# Recognition of Dihydrodipicolinate Reductase by an Antibody Fv: A Case Study in Substitutions

The target is dihydrodipicolinate reductase from Rhodobacterales, and the binder is an antibody Fv with a heavy chain (H:) and a light chain (L:), each numbered sequentially from its first residue.

Target sequence: MCPKTNRFPPTVNAMSVPMALVLVMSLATPCWAQGTQNIRTRDEFLALVEGARLSTLGMVMRIRGDGSITGRAFGTPLRGTWDWSDTYFCSALRFGGRNHARNCQTVMVISHTLRMTEDEGRGLFTDFWLRR

Starting design, heavy and light chains: VH: EVQLVQSGGDLVQPGGSLRLSCAVSGFTVSNYFMTWVRQAPGRGLEWVSLIGPKDFKLYADSVKGRFTISRDNSKNTLYLQMNSLRVEDTAVYYCARLPGPVADEAKRDYWGQGTLVTVSS VL: DIQMTQSPSALSASVGDRVTITCQASQDIDDFLNWYQQKPGKAPKLLIYDASNLATGVPSRFSGGGSGTDFTFTISSLQPEDIATYYCHQLFDSKFTFGQGTKVELK

This is the structural model for those sequences.
């Protein structure tokens, strides 16, 4: 039984304006009822990602307990650093000759998918498959 | 129901321009990687361009500098602007949504019906 | 550029036959490879993603395997509705190259 976690429905829709209303979801079933979990501590996060490959189209990365990130993005090496601050995953990445500045993100698990939402949950999200 | 409805195909002369449209219903286009794939008559599939969340864009070398992928989020529509067209750009053009790791969604792609672009003098 | 070479380019088989198509990448692409089916006059349809996973709604007679440079696609028991052209498609780098296709026909 979903407890109406409509306080923060999936922020999947980048058209922010109307989507505030989606708390609604609509009526139905927020994915929350089916293995959805907010990750709020560093230890919870590492238990989930350490040893796993996080992938999305054209990118794969590994997040390690020493604060490093390694991987590939569109055929080039990806490197980065991360730390956990408050309830957020904060990372800075470099790939393709470009620096992607530190951004703090909320982290949610939906089934086997890791959702990271930028700007402390107010920005756009990216879903990563977790592969072992 | 998901639908991708394409329009804008035509016959043009070399050097001309066209804009292809792909009107989407059933999902929000800005949340997914969307792509254009073309197929010359009697030939295989060729990837053309891709746009992802936050307007990340990629182009095949054969069209880079001449084609521009874009979308209009208020109309939920994907576009391909094709400039400086060449005879070898003649093909059926398909728009599609690539599968992605969006939780709780079916792991499948969705394709438009295709639209023919003919570049001939 | 990553070249994707399919074999064979065409084959004929009878209903019930096991059909195997291979795809070879010119460099390691990990498991970033999809398989598509295209029937004449229709758009392509995804069958297998990430080398070995069935897309939603795809019958279990279809399967995929391999990683790195050598990939296989198998139809365990060919059905009449499986007559189509099949393509592999790499998503490892920004070129997203397709194989040249394999046309499957009934004998």
């Amino acid at each position: 039984m979903c407890p109406k976690t409509n306080r923060f429905p999936p922020t999947v829709n980048a058209m922010s304006v109307p989507m505030a209303l989606v708390l609604v979801m609509s009526l139905a079933t927020p994915c929350w009822a089916q293995g959805t979990q907010n990750i709020r501590t560093r230890d919870e996060f590492l238990a989930l990602v350490e040893g796993a490959r996080l992938s999305t189209l054209g990118m794969v990365m590994r997040i390690r307990g020493d604060g490093s990130i390694t991987g590939r993005a569109f055929g080039t090496p990806l490197r980065g650093t991360w730390d956990w601050s408050d309830t957020y995953f904060c990372s800075a990445l470099r790939f393709g000759g470009r620096n992607h500045a530190r951004n703090c993100q909320t982290v949610m698990v939906i089934s086997h998918t890791l959702r990271m939402t930028e700007d402390e949950g107010r920005g756009l999200f990216t879903d990563f498959w977790l592969r072992r | 129901e998901v639908q991708l409805v394409q329009s804008g195909g035509d016959l043009v002369q070399p050097g001309g321009s066209l804009r292809l449209s792909c009107a989407v219903s059933g999902f929000t286009v800005s949340n997914y990687f969307m792509t254009w794939v073309r197929q010359a008559p009697g030939r295989g599939l060729e990837w053309v361009s891709l746009i992802g969340p936050k307007d990340f864009k990629l182009y095949a070398d054969s069209v880079k500098g001449r084609f521009t992928i874009s979308r209009d989020n208020s109309k939920n529509t994907l576009y391909l602007q094709m400039n400086s067209l060449r005879v070898e750009d003649t093909a059926v053009y398909y728009c599609a949504r690539l599968p992605g790791p969006v939780a709780d969604e079916a792991k499948r792609d969705y394709w438009g019906q295709g639209t023919l672009v003919t570049v001939s003098s | 550029d990553i070249q994707m070479t399919q074999s064979p380019s065409a084959l004929s088989a009878s209903v019930g036959d096991r059909v195997t198509i291979t795809c070879q990448a010119s460099q390691d692409i990990d498991d970033f490879l999809n398989w598509y089916q295209q029937k004449p006059g229709k758009a392509p349809k995804l069958l297998i993603y990430d080398a070995s996973n069935l897309a939603t709604g795809v019958p279990s007679r279809f399967s995929g395997g391999g990683s790195g440079t050598d990939f296989t696609f198998t139809i365990s028991s060919l059905q009449p509705e499986d007559i189509a052209t099949y393509y592999c498609h790499q998503l490892f780098d920004s070129k997203f190259t397709f194989g040249q296709g394999t046309k499957v026909e009934l004998k």

Every structure and every verdict on binding reported here was computed by a model; none was measured at the bench.

## H:F33Y + H:P99L

It seems that H:F33Y + H:P99L, when placed in the starting design, was favorable to predicted binding, and the pair was carried forward as the new incumbent. H:Phe33, in CDR-H1, had lain against target Leu57; H:Tyr33 kept that contact and added target Phe74. H:Pro99, in CDR-H3, had made no steady contact, whereas H:Leu99 rested on target Trp129. The modelled pose also shifted: the backbone of H:Ala103 gained a hydrogen bond to target Asp127, while L:Leu91 lost target Leu57. The added nonpolar and aromatic contact probably helped, but the step does not divide the credit between the two substitutions.

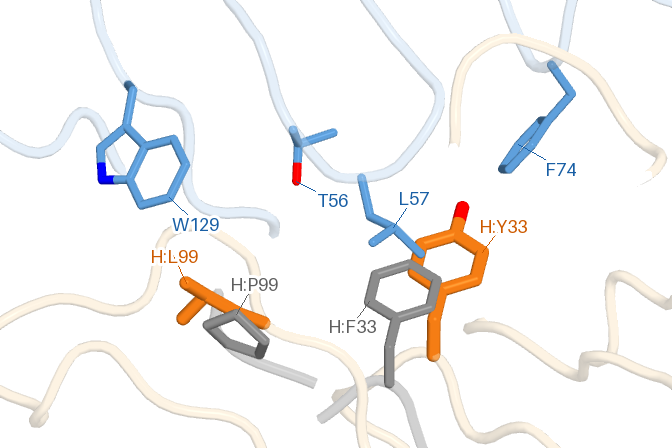
Close-up of H:F33Y + H:P99L with target residues Thr56, Leu57, Phe74 and Trp129; the old side chains are gray, the new ones orange and the target's residues blue. Only one of the repeated predictions is pictured each time, with dashes for its possible hydrogen bonds; some don't hold up in repeat predictions, and the text doesn't count them.

## H:L50K

In the presence of H:L50K, predicted binding to the target appeared greatly diminished, and the incumbent was retained. H:Leu50, in CDR-H2, had only grazed target Leu57. With H:Lys50 the model could not settle on a trustworthy arrangement, so no new contacts can be read. A plausible inference is that a charged side chain was poorly suited to a place beside a nonpolar leucine.

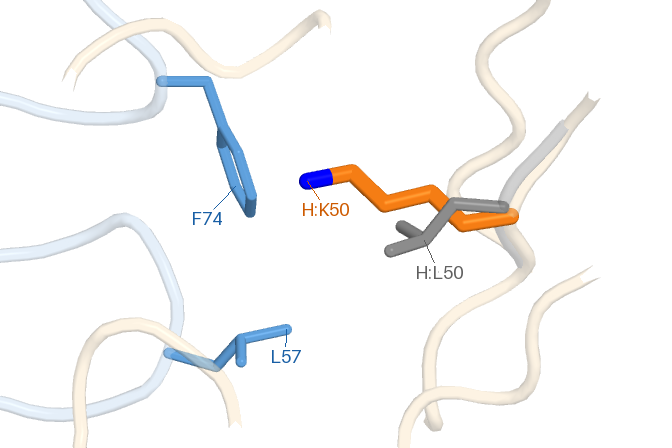
Close-up of H:L50K, the variant laid onto the earlier design's pose, with target residues Leu57 and Phe74.

## L:Y49E

When L:Y49E was introduced, the predicted verdict for binding was impairment, and the incumbent stood. L:Tyr49 is a light-chain framework residue that packed against target Trp129. L:Glu49 still touched that tryptophan and gained a salt bridge with target Arg131. Elsewhere, L:Leu91 gained target Leu57 as H:Leu98 lost it. The new charge pairing evidently did not compensate in the model, perhaps because glutamate lacks the aromatic ring that tyrosine offered to tryptophan.

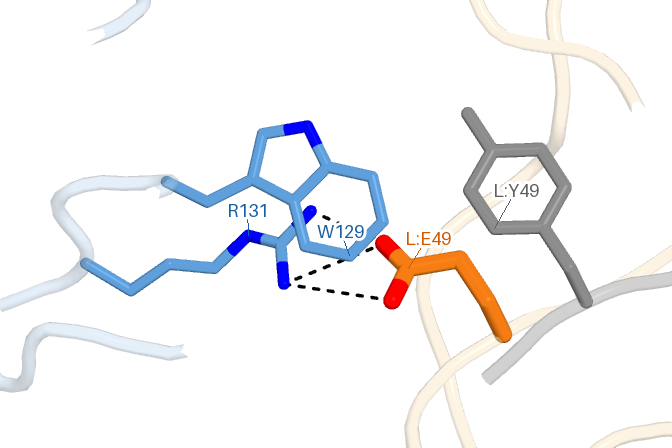
Close-up of L:Y49E with target residues Trp129 and Arg131.

## H:L98G + L:L91Q

H:L98G + L:L91Q was likely, relative to the incumbent, strongly detrimental to binding the target by the model's estimate, and neither substitution was kept. H:Leu98, in CDR-H3, had packed on target Leu57; L:Leu91, in CDR-L3, had made only slight contact with target Leu57 and Gly58. No reliable pose emerged for the variant. The losses fit a nonpolar patch deprived of nonpolar partners, since glycine has no side chain and glutamine is polar, but the two effects cannot be separated.

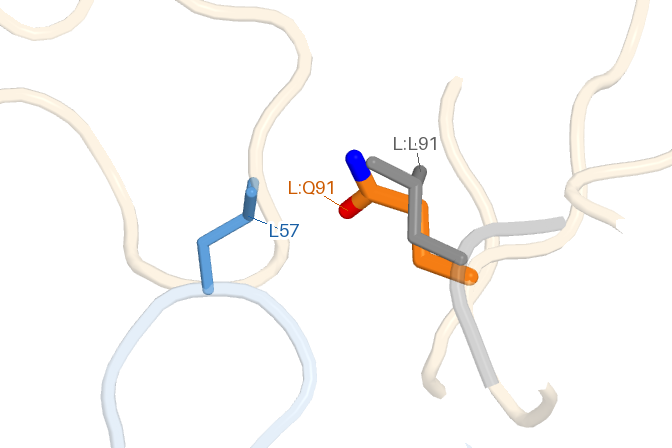
Close-up of L:L91Q, the variant laid onto the earlier design's pose, with target residue Leu57.

## H:L99P + L:D93T

Note on H:L99P + L:D93T: predicted binding went down, and the incumbent remained in place. The first substitution restored the starting proline in CDR-H3, and the packing of H:Leu99 on target Trp129 disappeared. In CDR-L3, L:Asp93 had lightly touched target Phe74 and Gly75; L:Thr93 touched only Phe74, also lightly. L:Leu91 gained target Leu57, without rescuing the result. The lost leucine contact with tryptophan is the likelier cause, though the paired design leaves this unproven.

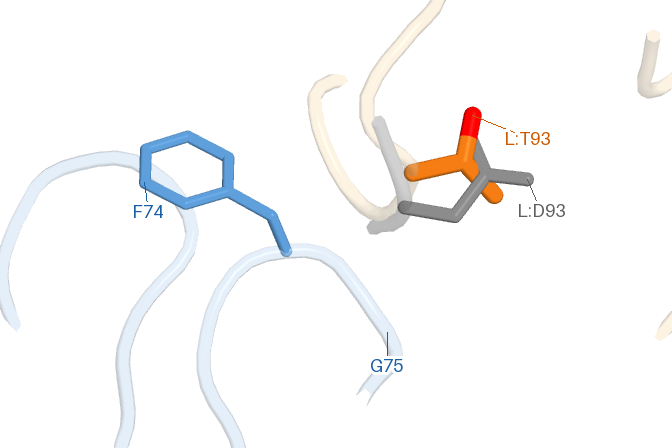
Close-up of L:D93T with target residues Phe74 and Gly75.

## H:L58I + L:L91I

It seems that H:L58I + L:L91I, when placed in the incumbent, was unfavorable to predicted binding, so the incumbent was unchanged. H:Leu58, in CDR-H2, had packed on target Phe74, and H:Ile58 made no steady contact. L:Ile91, by contrast, packed on target Leu57, where L:Leu91 had made only slight contact. The pose shifted as well. The same nonpolar character in a differently branched side chain may not have filled the space beside Phe74, but this step cannot assign the loss to either position.

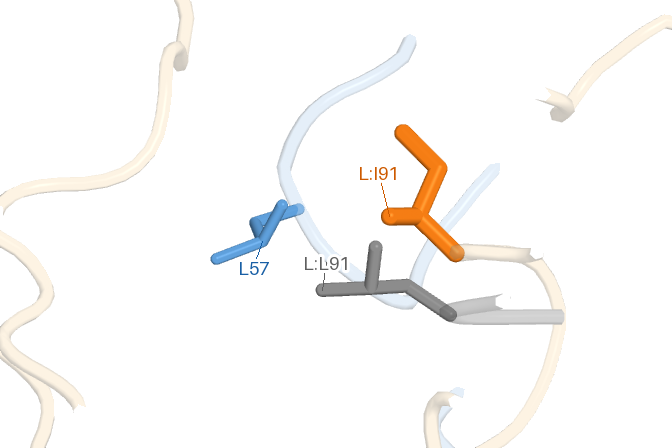
Close-up of L:L91I with target residue Leu57.

## L:D93S

In the presence of L:D93S, predicted binding to the target appeared essentially unaffected, and the incumbent was kept. Both L:Asp93 and L:Ser93, in CDR-L3, made only marginal contact with target Phe74 and Gly75. The likely inference is that the aspartate's charge contributed little here, as it had no salt bridge to lose.

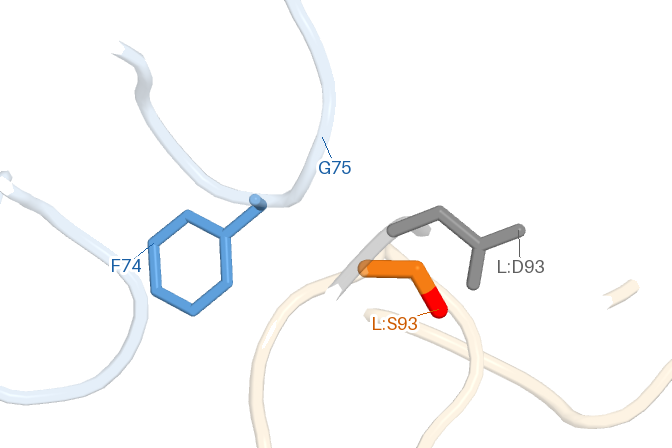
Close-up of L:D93S with target residues Phe74 and Gly75.

## L:Y49R

When L:Y49R was introduced, the predicted verdict for binding was again impairment, and the incumbent persisted. L:Arg49 still packed on target Trp129, as the framework tyrosine had, but the pose shifted, and H:Leu99 and H:Lys107 both lost their contacts with that tryptophan. Glutamate and arginine carry opposite charges, yet both were unfavorable at this position. The shared loss of an aromatic ring is therefore a more economical explanation than charge alone.

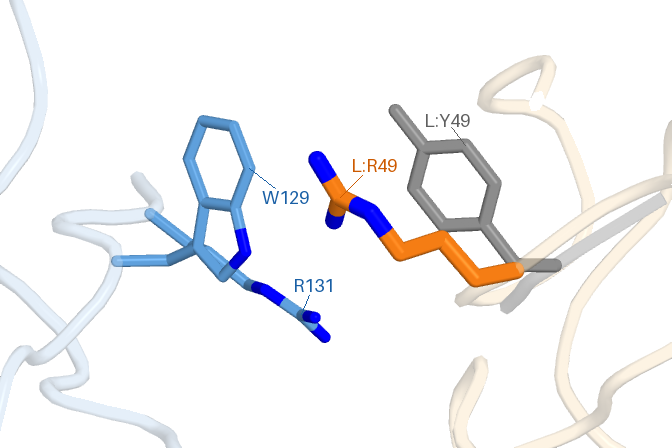
Close-up of L:Y49R with target residues Trp129 and Arg131.

## H:G100T

H:G100T was likely, relative to the incumbent, beneficial for binding the target according to the model, and it became part of the new incumbent. H:Gly100, in CDR-H3, had made only slight contact with target Trp129. H:Thr100 packed on target Leu57 instead. Glycine has no side chain to offer, so the gain plausibly came from threonine's small, partly nonpolar one.

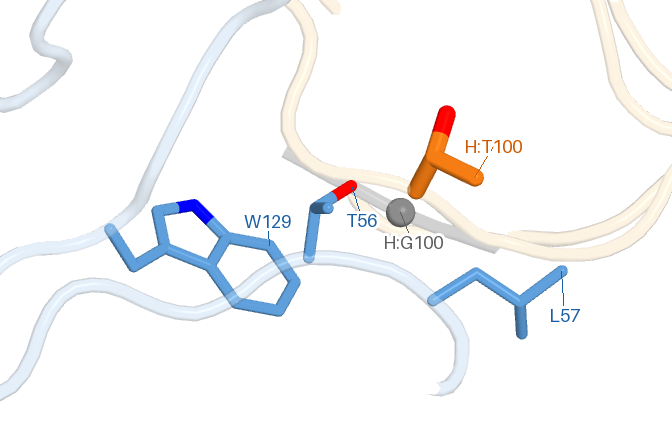
Close-up of H:G100T with target residues Thr56, Leu57 and Trp129.

## H:K57I + H:V102N

Note on H:K57I + H:V102N: predicted binding went up, and both substitutions were carried forward in a new incumbent. Position 57, in CDR-H2, made no steady target contact as lysine or as isoleucine. In CDR-H3, H:Val102 had lightly touched target Asp127, while H:Asn102 packed on target Phe125. Elsewhere, H:Pro53 gained target Leu124, H:Asp104 formed a salt bridge with target Arg115, and the backbones of L:Ser94 and target Phe74 became hydrogen-bonded. H:Lys54 lost its packing on Leu124. The new pairing of opposite charges may have contributed, but the step does not show which substitution brought the improvement.

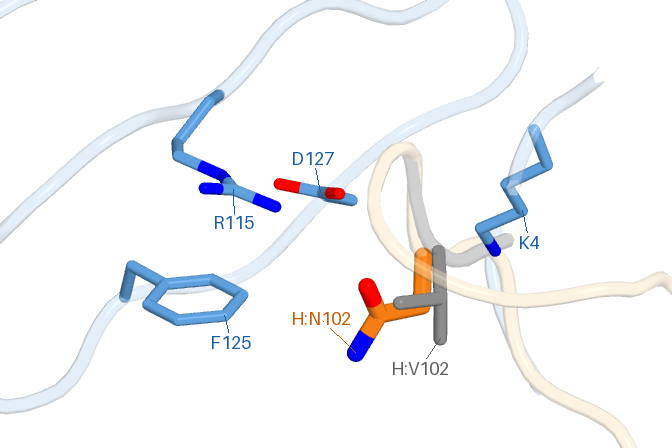
Close-up of H:V102N with target residues Lys4, Arg115, Phe125 and Asp127.

## H:A103W

It seems that H:A103W, when placed in the incumbent, was unfavorable to predicted binding, and alanine was retained. H:Ala103, in CDR-H3, packed on target Ile110 and Thr113 and made a backbone hydrogen bond to target Asp127. H:Trp103 touched more of the target, adding Met108 and Arg115, but that hydrogen bond was gone. Also lost were H:Pro53 on target Leu124, the salt bridge between H:Asp104 and target Arg115, and the backbone hydrogen bond between L:Ser94 and target Phe74; L:Phe92 gained target Gly75. Tryptophan's bulk probably disturbed the surrounding fit.

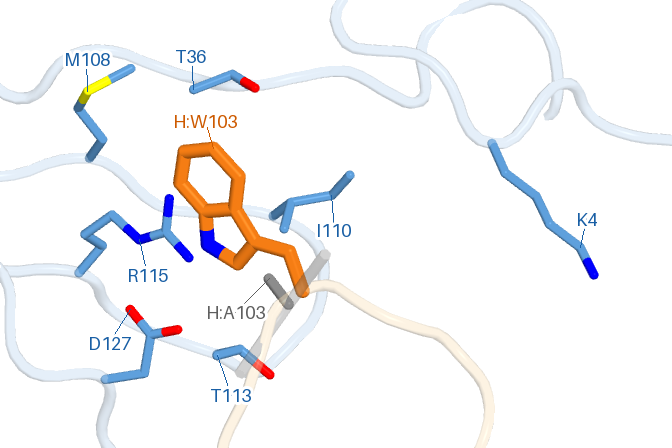
Close-up of H:A103W with target residues Met108, Ile110, Thr113, Arg115 and Asp127 among those drawn.

## H:P101V + L:F92Y

In the presence of H:P101V + L:F92Y, predicted binding to the target appeared diminished, and the incumbent was retained. H:Val101, in CDR-H3, kept all the contacts of H:Pro101: target Thr56, Asp127, Phe128 and Trp129. L:Tyr92, in CDR-L3, kept its packing on target Arg72 and its backbone hydrogen bond with target Gly75, and added a hydrogen bond to Arg72. Local contacts therefore do not explain the decline. Farther away, H:Pro53 lost target Leu124 and H:Leu99 lost target Trp129.

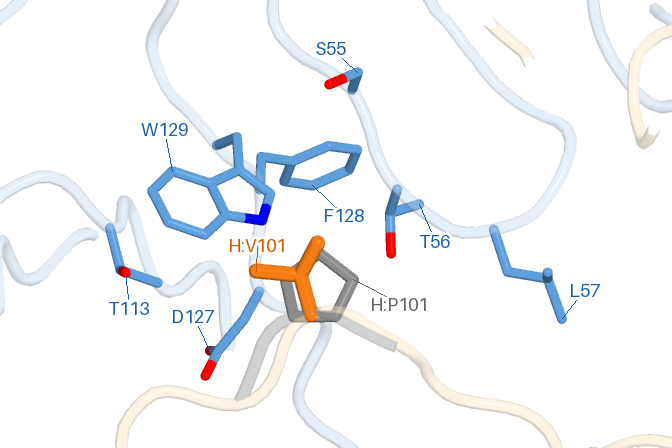
Close-up of H:P101V with target residues Thr56, Asp127, Phe128 and Trp129 among those drawn.

## H:P101Y + H:E105D

When H:P101Y + H:E105D was introduced, the predicted verdict for binding was severe impairment, and the incumbent held. H:Tyr101 packed on target Ser55, Thr56 and Trp129 but gave up Asp127 and Phe128. Position 105, also in CDR-H3, made no steady contact before or after. H:Pro53, H:Leu99 and H:Thr100 lost target Leu124, Trp129 and Leu57, respectively. The much larger tyrosine may have displaced its neighbors, although H:E105D was not tested apart from it.

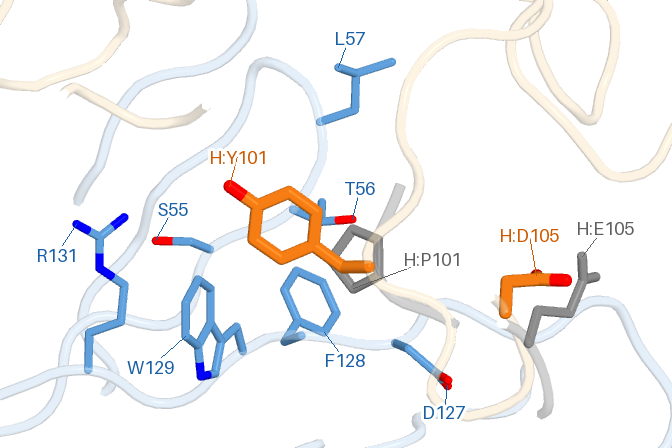
Close-up of H:P101Y + H:E105D with target residues Ser55, Thr56, Asp127, Phe128 and Trp129 among those drawn.

## H:P53V + L:D93S

H:P53V + L:D93S was likely, relative to the incumbent, close to neutral for binding the target in the model's estimate, and the incumbent was not replaced. H:Pro53, in CDR-H2, had packed on target Leu124; H:Val53 made no steady contact. L:Ser93, like the aspartate before it, only brushed target Phe74 and Gly75. The contact between H:Pro53 and Leu124 thus appears to have added little to the prediction.

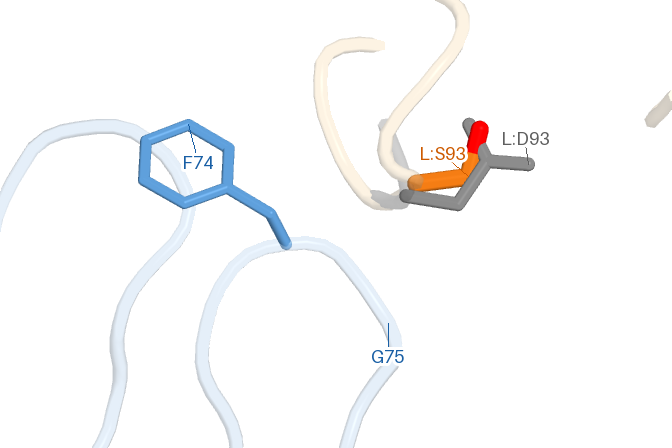
Close-up of L:D93S with target residues Phe74 and Gly75.

## The final design

The best design overall was the incumbent formed at the H:K57I + H:V102N step. It combined H:F33Y, H:P99L, H:G100T, H:K57I and H:V102N, and its predicted binding was far better than that of the starting design.

Final design, heavy and light chains: VH: EVQLVQSGGDLVQPGGSLRLSCAVSGFTVSNYYMTWVRQAPGRGLEWVSLIGPKDFILYADSVKGRFTISRDNSKNTLYLQMNSLRVEDTAVYYCARLLTPNADEAKRDYWGQGTLVTVSS VL: DIQMTQSPSALSASVGDRVTITCQASQDIDDFLNWYQQKPGKAPKLLIYDASNLATGVPSRFSGGGSGTDFTFTISSLQPEDIATYYCHQLFDSKFTFGQGTKVELK

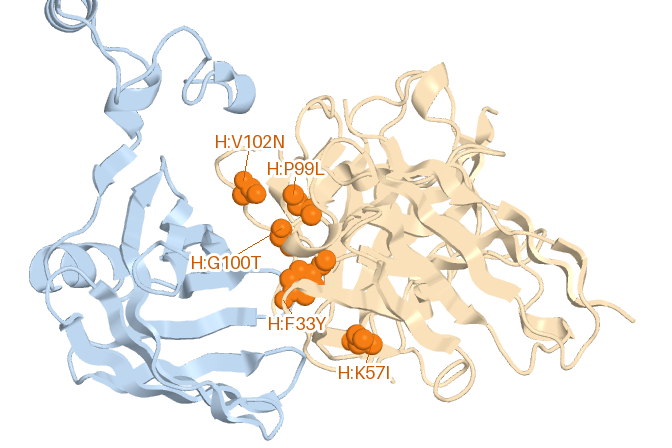
The whole final complex, with the target in pale blue, the binder in pale orange and the side chains that differ from the start shown as orange spheres.

## What this target wants from a binder

The predictions favor nonpolar and aromatic side chains around target Leu57 and Phe74. H:Tyr33, H:Phe56, H:Leu58, H:Leu98, H:Thr100 and L:Phe96 occupy this region in the final model. Lysine at H:50, at its edge, was strongly disfavored. Leucine also looks preferable at H:58 and H:98, though both were changed only alongside L:91, whose own needs remain unresolved.

Around target Trp129, the predictions favor tyrosine at L:49, where both charged replacements fell short, and leucine at H:99, with the caution that this position was always changed with a partner. H:101 is best left as proline: valine and tyrosine both accompanied declines, again in paired steps. H:103 favors small alanine over bulky tryptophan, even though tryptophan reached more target residues.

Opposite charges line the rest of the interface. H:Lys54 pairs with target Glu118, H:Asp104 with Arg115, L:Asp30 with Arg53, L:Asp31 with Arg53 and Arg131, and L:Asp50 with Arg131. None of these binder residues was varied, so keeping them is a sensible precaution, not a tested rule. A new salt bridge is not sufficient in itself, as L:Y49E showed.

L:93 tolerated serine, and H:53 appeared similarly permissive to valine. Overall, the predictions favor modest side chains that add contact within CDR-H3, and caution against bulk or charge that disturbs the contacts already in place.